Scientist: An aspartate stands out on one helix of this target, a negative charge among leucines and isoleucines. The protein is a DNA-binding NtrC family response regulator from Hyphomicrobiales, possibly just one domain of it, and the binder is an 88-residue minibinder.

The target sequence is MAPFRVLILEDDAILALDLATIVCCWTDADVTSCRSVAQARRALSGGFDFALLDVDVQDGKSYEFARSLKDRSLPFAFVSGSDADDAPDELRDAAFISKPYDQRAIERLVAANAGARRHP

The starting binder is QKETFEDLLDEFVEIMNRIEDDFTEEEFMKMFRIMLRLIRRHRGSLTPEEREYVEEIAEDDDDRFVERFGKNPDDVEGIYEEILDILN

This is the structural model for those sequences.
Amino acid sequence: MAPFRVLILEDDAILALDLATIVCCWTDADVTSCRSVAQARRALSGGFDFALLDVDVQDGKSYEFARSLKDRSLPFAFVSGSDADDAPDELRDAAFISKPYDQRAIERLVAANAGARRHP
Amino acid sequence: QKETFEDLLDEFVEIMNRIEDDFTEEEFMKMFRIMLRLIRRHRGSLTPEEREYVEEIAEDDDDRFVERFGKNPDDVEGIYEEILDILN
Repeated sequence: MAPFRVLILEDDAILALDLATIVCCWTDADVTSCRSVAQARRALSGGFDFALLDVDVQDGKSYEFARSLKDRSLPFAFVSGSDADDAPDELRDAAFISKPYDQRAIERLVAANAGARRHP
Repeated sequence: QKETFEDLLDEFVEIMNRIEDDFTEEEFMKMFRIMLRLIRRHRGSLTPEEREYVEEIAEDDDDRFVERFGKNPDDVEGIYEEILDILN
């Protein structure tokens, strides 16, 4: 069975590590952390099953990157201090977790997207 | 591209070693919880004594931990240094 692969886009070093360890310690997922949209685009060729995206990162907003994930049918959620209603219409059905976030909310979101592999 | 445990530990140590950063209480609490996750993931390498020490610290809930350590960064730093010795 292939590992569950998660892309994390977050440019705050502490939050990036917080999210990475929440994900990898509870789901046995493989995590790739990116601090910019440009880095996330380069990483995407590696293949992923889910993504956690901050909206505002050092090289701009992640909305266009999120559209490219949607075009690939790659599930994702926003984890952001921005208002969920600020998202473009086509992205408003994406899962959204407000900062400051609760660890268990992240765990539940990732587990739901990992599917039955996590809960046989 | 995948982050290994060693990658995550290196990132943790790098953040904790920034001499020009003053962590807020919230940042210290978050770093402490990150440390606990790394320890639990690493647990197969700990001696029984190290595991017992780590598990005693991990039993504190947020309220008890803040009561014990959140008002004095020096107490949190001491626990952090002991755990870094275990992880390294």

How do they meet?

Colleague: The structures and the changes in binding all come from computation, with nothing measured in a lab. That aspartate is the target's D18. The binder's first two helices lie against the target helix running through A13, I14, L17, D18, T21 and C25, while the binder's N-terminal loop reaches the target strand at D30 to S33. Each design is compared with the baseline, the best one so far.

Scientist: What does K2T+M31Y do to the starting binder?

Colleague: It gives a large predicted loss. K2, in the N-terminal loop, forms a salt bridge with target D30, and M31, in the second helix, rests against target I14. Threonine drops the charge and tyrosine may crowd I14, but the new complex is too uncertain to show either effect.

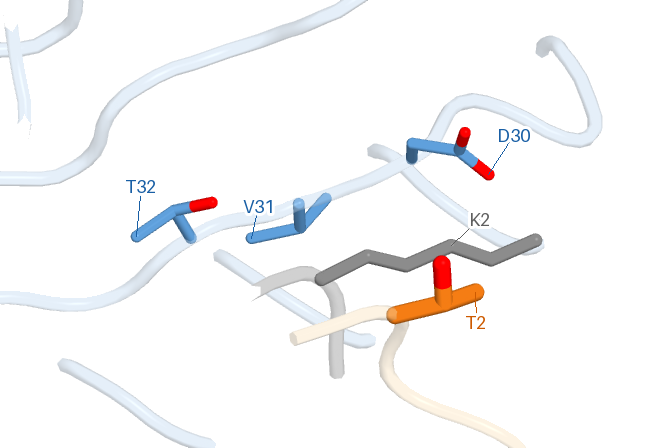
K2T near target D30, V31 and T32, with the old side chain gray, the new one orange and target residues blue. These views use one predicted model apiece and draw its polar contacts as dashes; the text counts only contacts that most of the models share.

Scientist: And L8Y+R37L?

Colleague: The predicted effect is strongly negative. L8, in the first helix, touches target L17 and T21. R37, in the second, pairs with target D18, hydrogen-bonds to its backbone and to T21 and Q103, and lies along T21, I22 and C25. Leucine cannot make those polar links, though with two mutations and no reliable placement, the cause stays open.

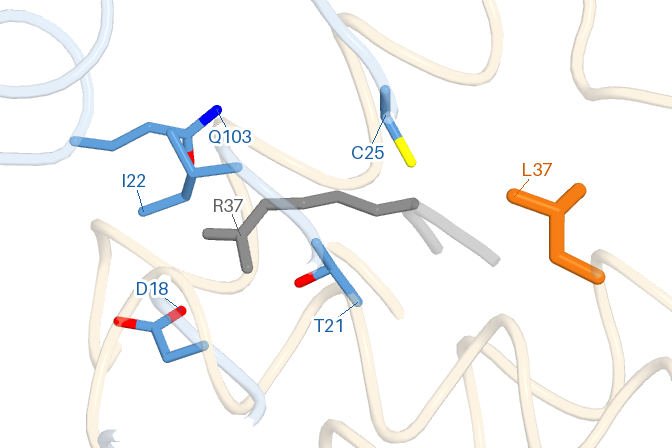
R37L laid onto the earlier pose, with target D18, T21, I22, C25 and Q103.

Scientist: How does E3K+I34S fare?

Colleague: A large predicted loss. E3 hydrogen-bonds to target V31 and S33, whereas lysine finds no lasting partner. I34, in the second helix, covers target L17 and D18. Serine still reaches L17 and adds a hydrogen bond to T21, but offers much less hydrophobic surface. Binder K30 also loses its salt bridge to target D18.

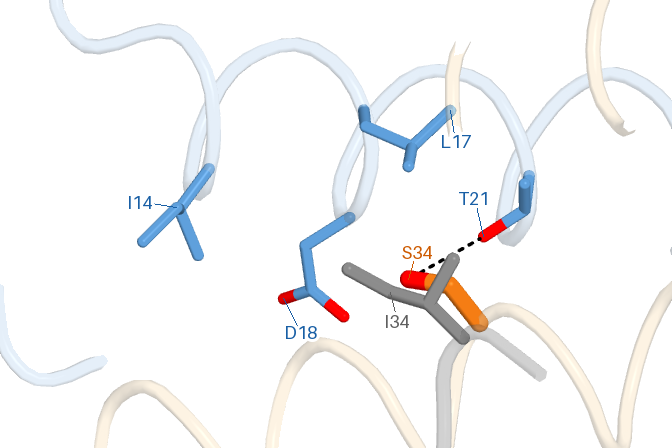
I34S beside target I14, L17, D18 and T21.

Scientist: What about E11Y+M31Y?

Colleague: Again the predicted loss is large, and no dependable arrangement emerges. In the baseline, E11 of the first helix leans on target L17, and M31 on I14. Both designs with tyrosine at 31 fare badly, which hints at poor room for a ring, but neither isolates it.

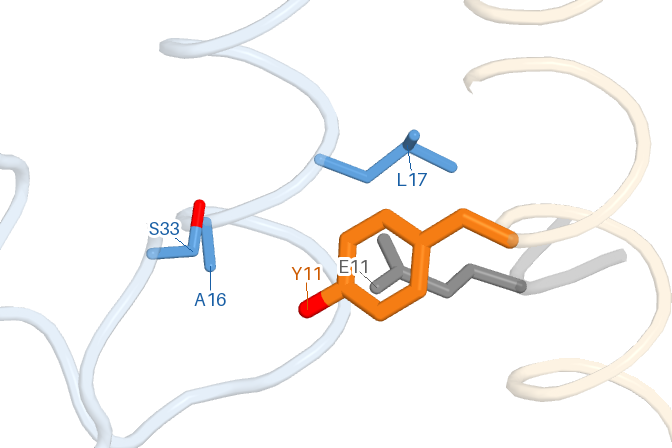
E11Y with target A16, L17 and S33.

Scientist: Next is I19E+R41K.

Colleague: That brings a predicted gain and becomes the baseline. Loop position 19 has no steady contact either way. Late in the second helix, R41 lies against target C24 and C25; lysine keeps C25 and forms a salt bridge with D28. That pairing is a plausible reason, although I19E could contribute indirectly.

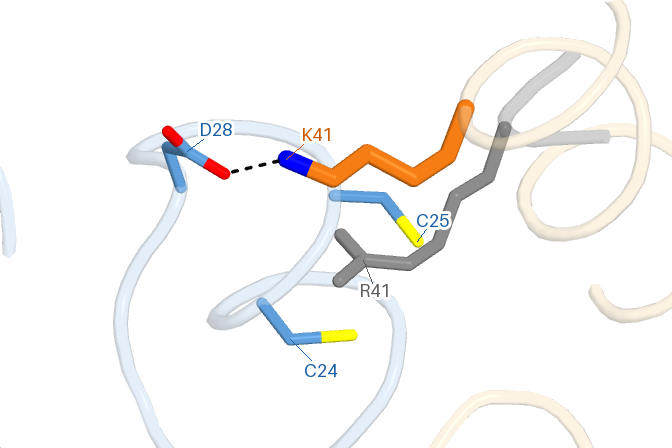
R41K near target C24, C25 and D28.

Scientist: Does E26R+E50D change anything?

Colleague: The predicted effect is essentially neutral, so the baseline stays. These positions, in the second and third helices, make no sustained contact with the target before or after, which may be why even a charge reversal passes unnoticed.

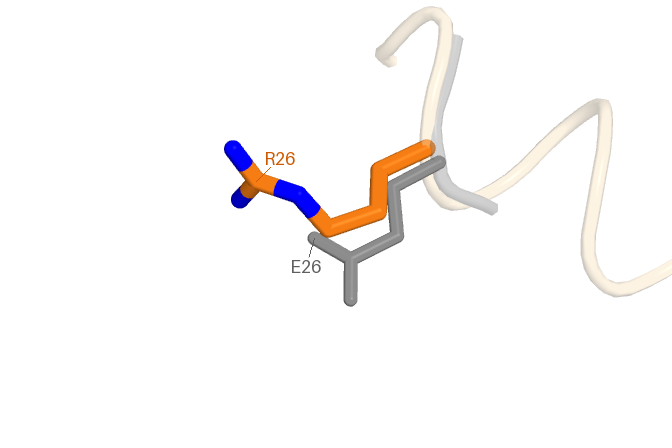
E26R, with no target residue close enough to draw.

Scientist: And K30M alone?

Colleague: Predicted binding is about unchanged, and the mutation is not kept. Methionine lies against target I14, L15 and D18 as lysine does, without the salt bridge to D18. Binder I15 also slips off target L17. The long hydrocarbon stretch at position 30 seems to matter more than its charge.

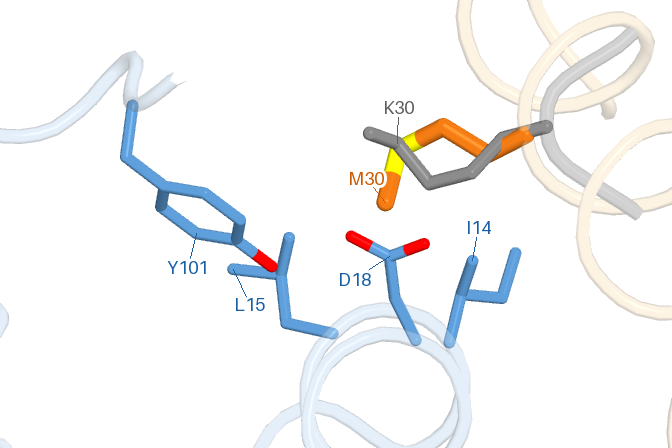
K30M against target I14, L15, D18 and Y101.

Scientist: What happens with E3I+E11R?

Colleague: The predicted effect is positive, and both mutations join the baseline. Position 3 trades its hydrogen bonds to target V31 and S33 for a backbone bond to D30. E11 touches target L17 and, in the outgoing baseline, pairs with target R35; arginine only grazes L17 and S33. The salt bridge from binder K2 to target D30 goes too. These contacts do not readily explain the gain.

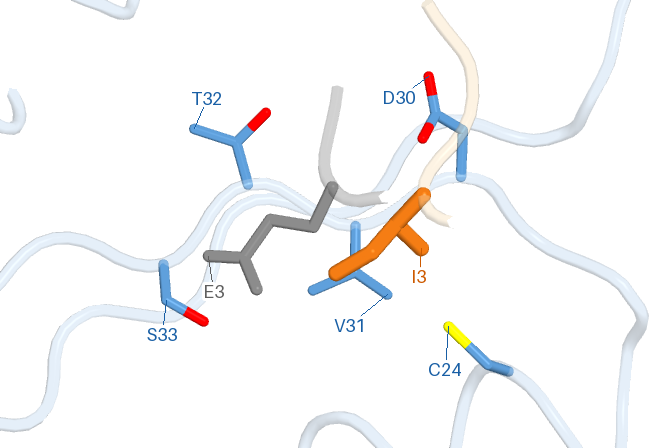
E3I beside target C24 and the stretch from D30 to S33.

Scientist: Then I15V+R37M?

Colleague: A predicted loss. I15, in the first helix, spans target A13, I14 and L17, while valine reaches only A13. Methionine at 37 stays against target T21 and I22 but gives up arginine's salt bridge and hydrogen bonds. Binder I3 and L8 pick up contacts, apparently without compensating.

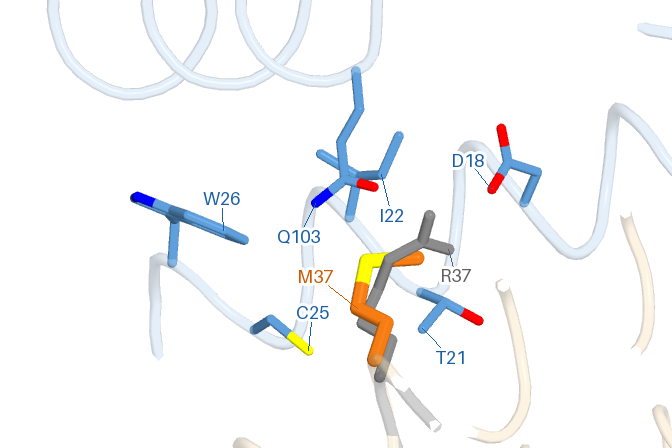
R37M with target D18, T21, I22, C25, W26 and Q103.

Scientist: What does I15V do by itself?

Colleague: It also gives a predicted loss. Valine again keeps target A13 and lets go of I14 and L17, so being one carbon shorter appears enough to weaken this hydrophobic patch. Binder R18 also ends up near the like-charged target R35. The previous design's loss therefore cannot be pinned on R37M.

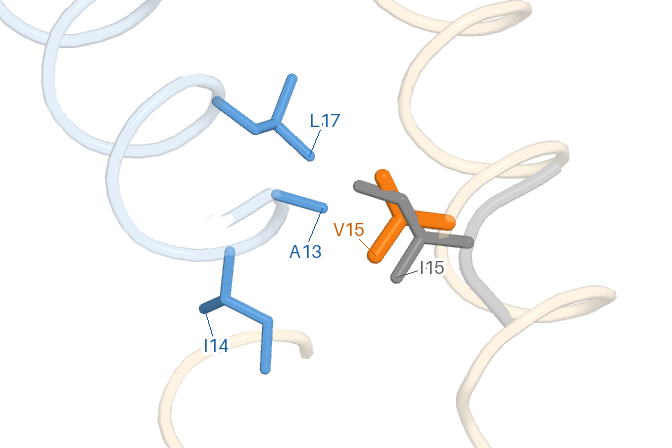
I15V facing target A13, I14 and L17.

Scientist: And R37S?

Colleague: Here the predicted loss is large. Serine merely brushes target T21 and Q103, leaving behind the bridge to D18, the hydrogen bonds and the contact with I22 and C25. As a lone mutation, it shows that position 37 matters, probably through both reach and polar chemistry.

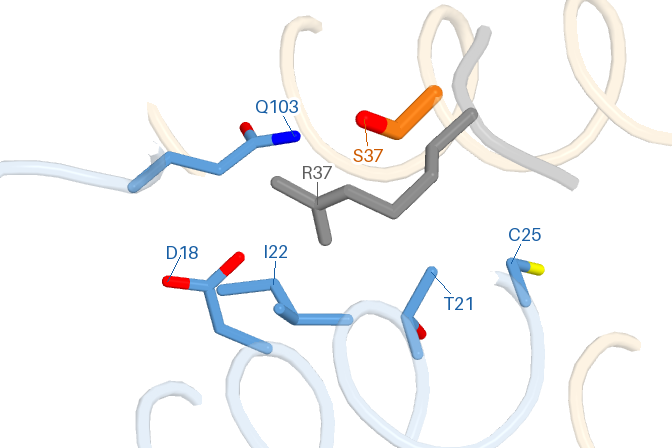
R37S with target D18, T21, I22, C25 and Q103.

Scientist: How about R37M+L38K?

Colleague: The predicted effect is sharply negative, and the binder adopts a different pose. M37 sits by target D28, away from arginine's partners around D18. Neighboring L38 normally rests on target T21, but lysine lies against C24 and pairs with D28. That salt bridge belongs to a displaced binder and does not appear to replace the original fit.

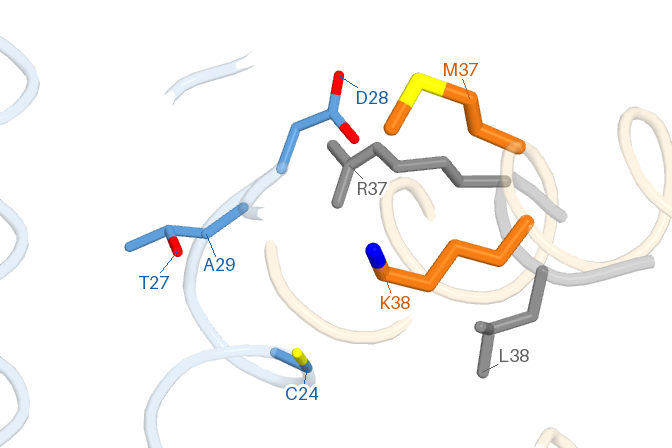
R37M+L38K, with the old binder laid onto the new pose, near target C24, T27, D28 and A29.

Scientist: What comes of I3K+M31V?

Colleague: A large predicted loss. K3 lacks the backbone bond that I3 makes to target D30, and valine at 31 falls short of target I14. Binder I15 loses I14 as well, so that side chain is less covered. Either mutation could be responsible.

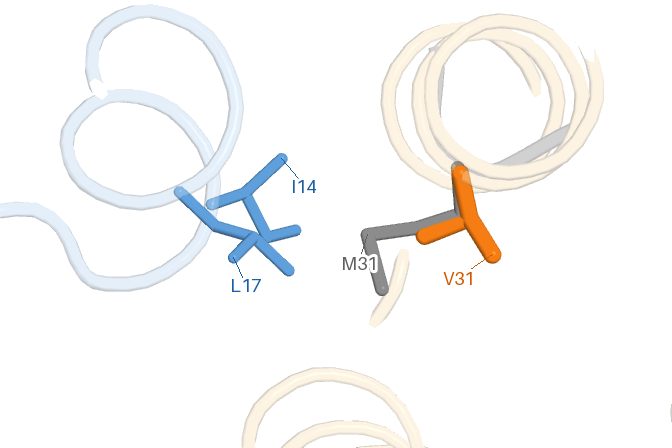
M31V near target I14 and L17.

Scientist: And E27Y+I34V?

Colleague: This one carries a large predicted loss, with no trustworthy pose. E27, early in the second helix, touches target I14 and sits near the like-charged D12, while I34 covers target L17 and D18. Tyrosine may be too bulky or valine too short, but the prediction cannot say which.

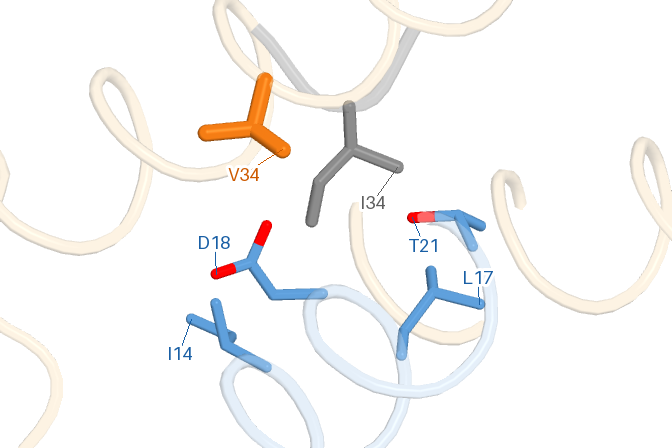
I34V laid onto the earlier pose, with target I14, L17, D18 and T21.

Scientist: What about I15G?

Colleague: The predicted loss is large, beyond that of valine. Glycine keeps no stable contact with target A13, I14 or L17, and it may also loosen the binder's helix. The order of isoleucine, valine and glycine suggests that this patch needs filling.

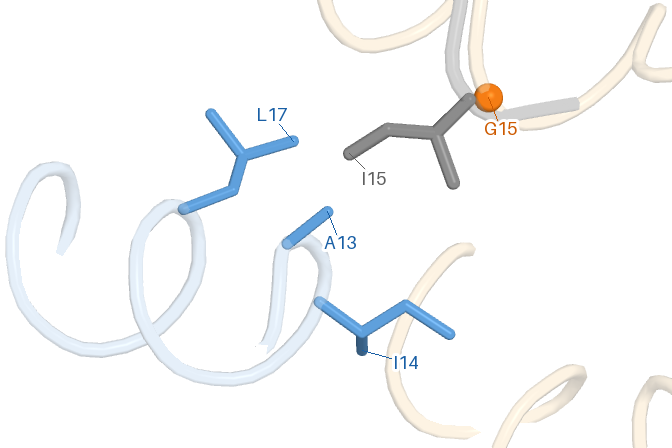
I15G opposite target A13, I14 and L17.

Scientist: How does H42F do?

Colleague: It yields a predicted gain and enters the baseline. Histidine, at the end of the second helix, has no persistent target contact, and phenylalanine just skims target C25. Binder E27 also no longer sits close to target D12. A more hydrophobic ring might suit this edge or steady the helix, but such light contact explains little.

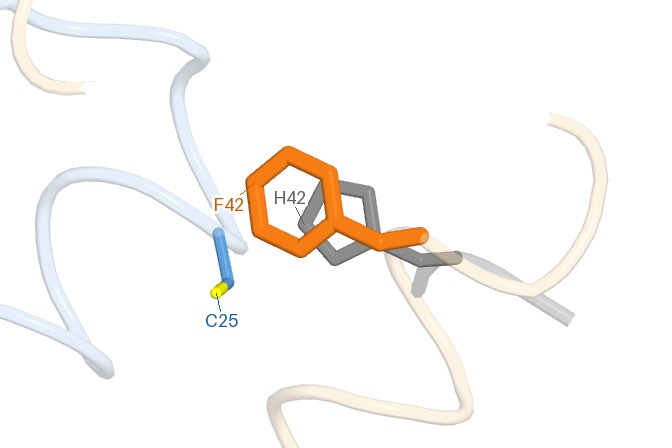
H42F beside target C25.

Scientist: And E27S+R37M?

Colleague: Strongly negative in the prediction. Serine keeps only a faint touch on target I14, where glutamate rests against it. Methionine contacts target T21, I22 and Q103 without arginine's polar links, and binder K2 and I3 let go of target D30. Both ends of the interface thin out, so neither mutation can take all the blame.

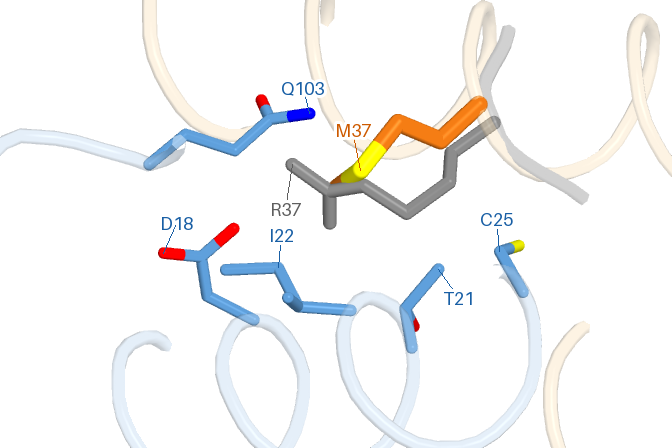
R37M with target D18, T21, I22, C25 and Q103.

Scientist: What does T4I+I15V give?

Colleague: A predicted loss. In the N-terminal loop, isoleucine reaches target C24 and D28, where threonine has no regular partner. Valine holds target A13 and L17 this time but still misses I14, and binder K2 and I3 lose target D30. The added contacts do not appear to rescue I15V.

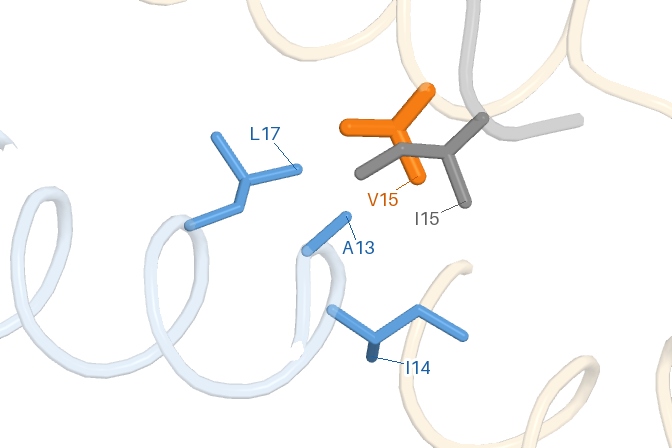
I15V with target A13, I14 and L17.

Scientist: And M31I?

Colleague: The predicted effect is a large loss. Isoleucine still touches target I14, and the only contact to disappear is the backbone bond from binder I3 to target D30, so the contacts hardly account for it. Perhaps a branched side chain fits less well than flexible methionine, as could also be true of valine.

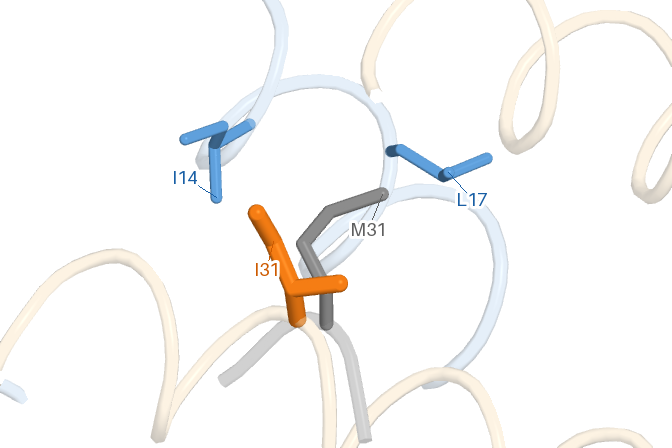
M31I near target I14 and L17.

Scientist: Which design comes out best overall?

Colleague: The one carrying E3I+E11R+I19E+R41K+H42F, with a large predicted gain over the start and a confidently modelled interface.

Its sequence is QKITFEDLLDRFVEIMNREEDDFTEEEFMKMFRIMLRLIRKFRGSLTPEEREYVEEIAEDDDDRFVERFGKNPDDVEGIYEEILDILN

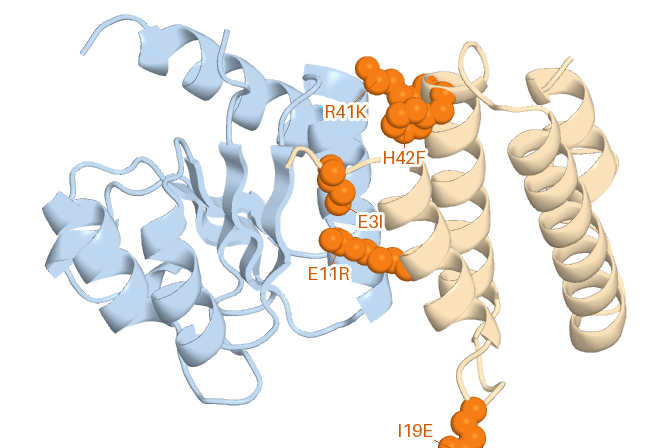
The final complex, with the target pale blue, the binder pale orange and side chains that differ from the start as orange spheres.

Scientist: So what does this target want from a binder?

Colleague: The predictions favor well-fitted hydrophobic cover for target A13, I14 and L17. That means isoleucine at binder position 15 and methionine at 31, each supported by lone mutations, with F12, F23 and I34 around them. They also favor arginine at 37, tying together target D18, T21 and Q103, with L38 alongside on T21. At 30, a long side chain seems sufficient, charged or not.

Near target C25 and D28, they favor phenylalanine at 42 and lysine at 41. The lysine, like isoleucine at 3 and arginine at 11, has support only as part of a pair.

The mutations to avoid, by these predictions, are those that shrink 15, put a branched side chain at 31 or cut back 37. Tyrosine at 31, lysine at 3 or 38, and smaller residues at 34 also look unfavorable, though each appears only alongside another mutation.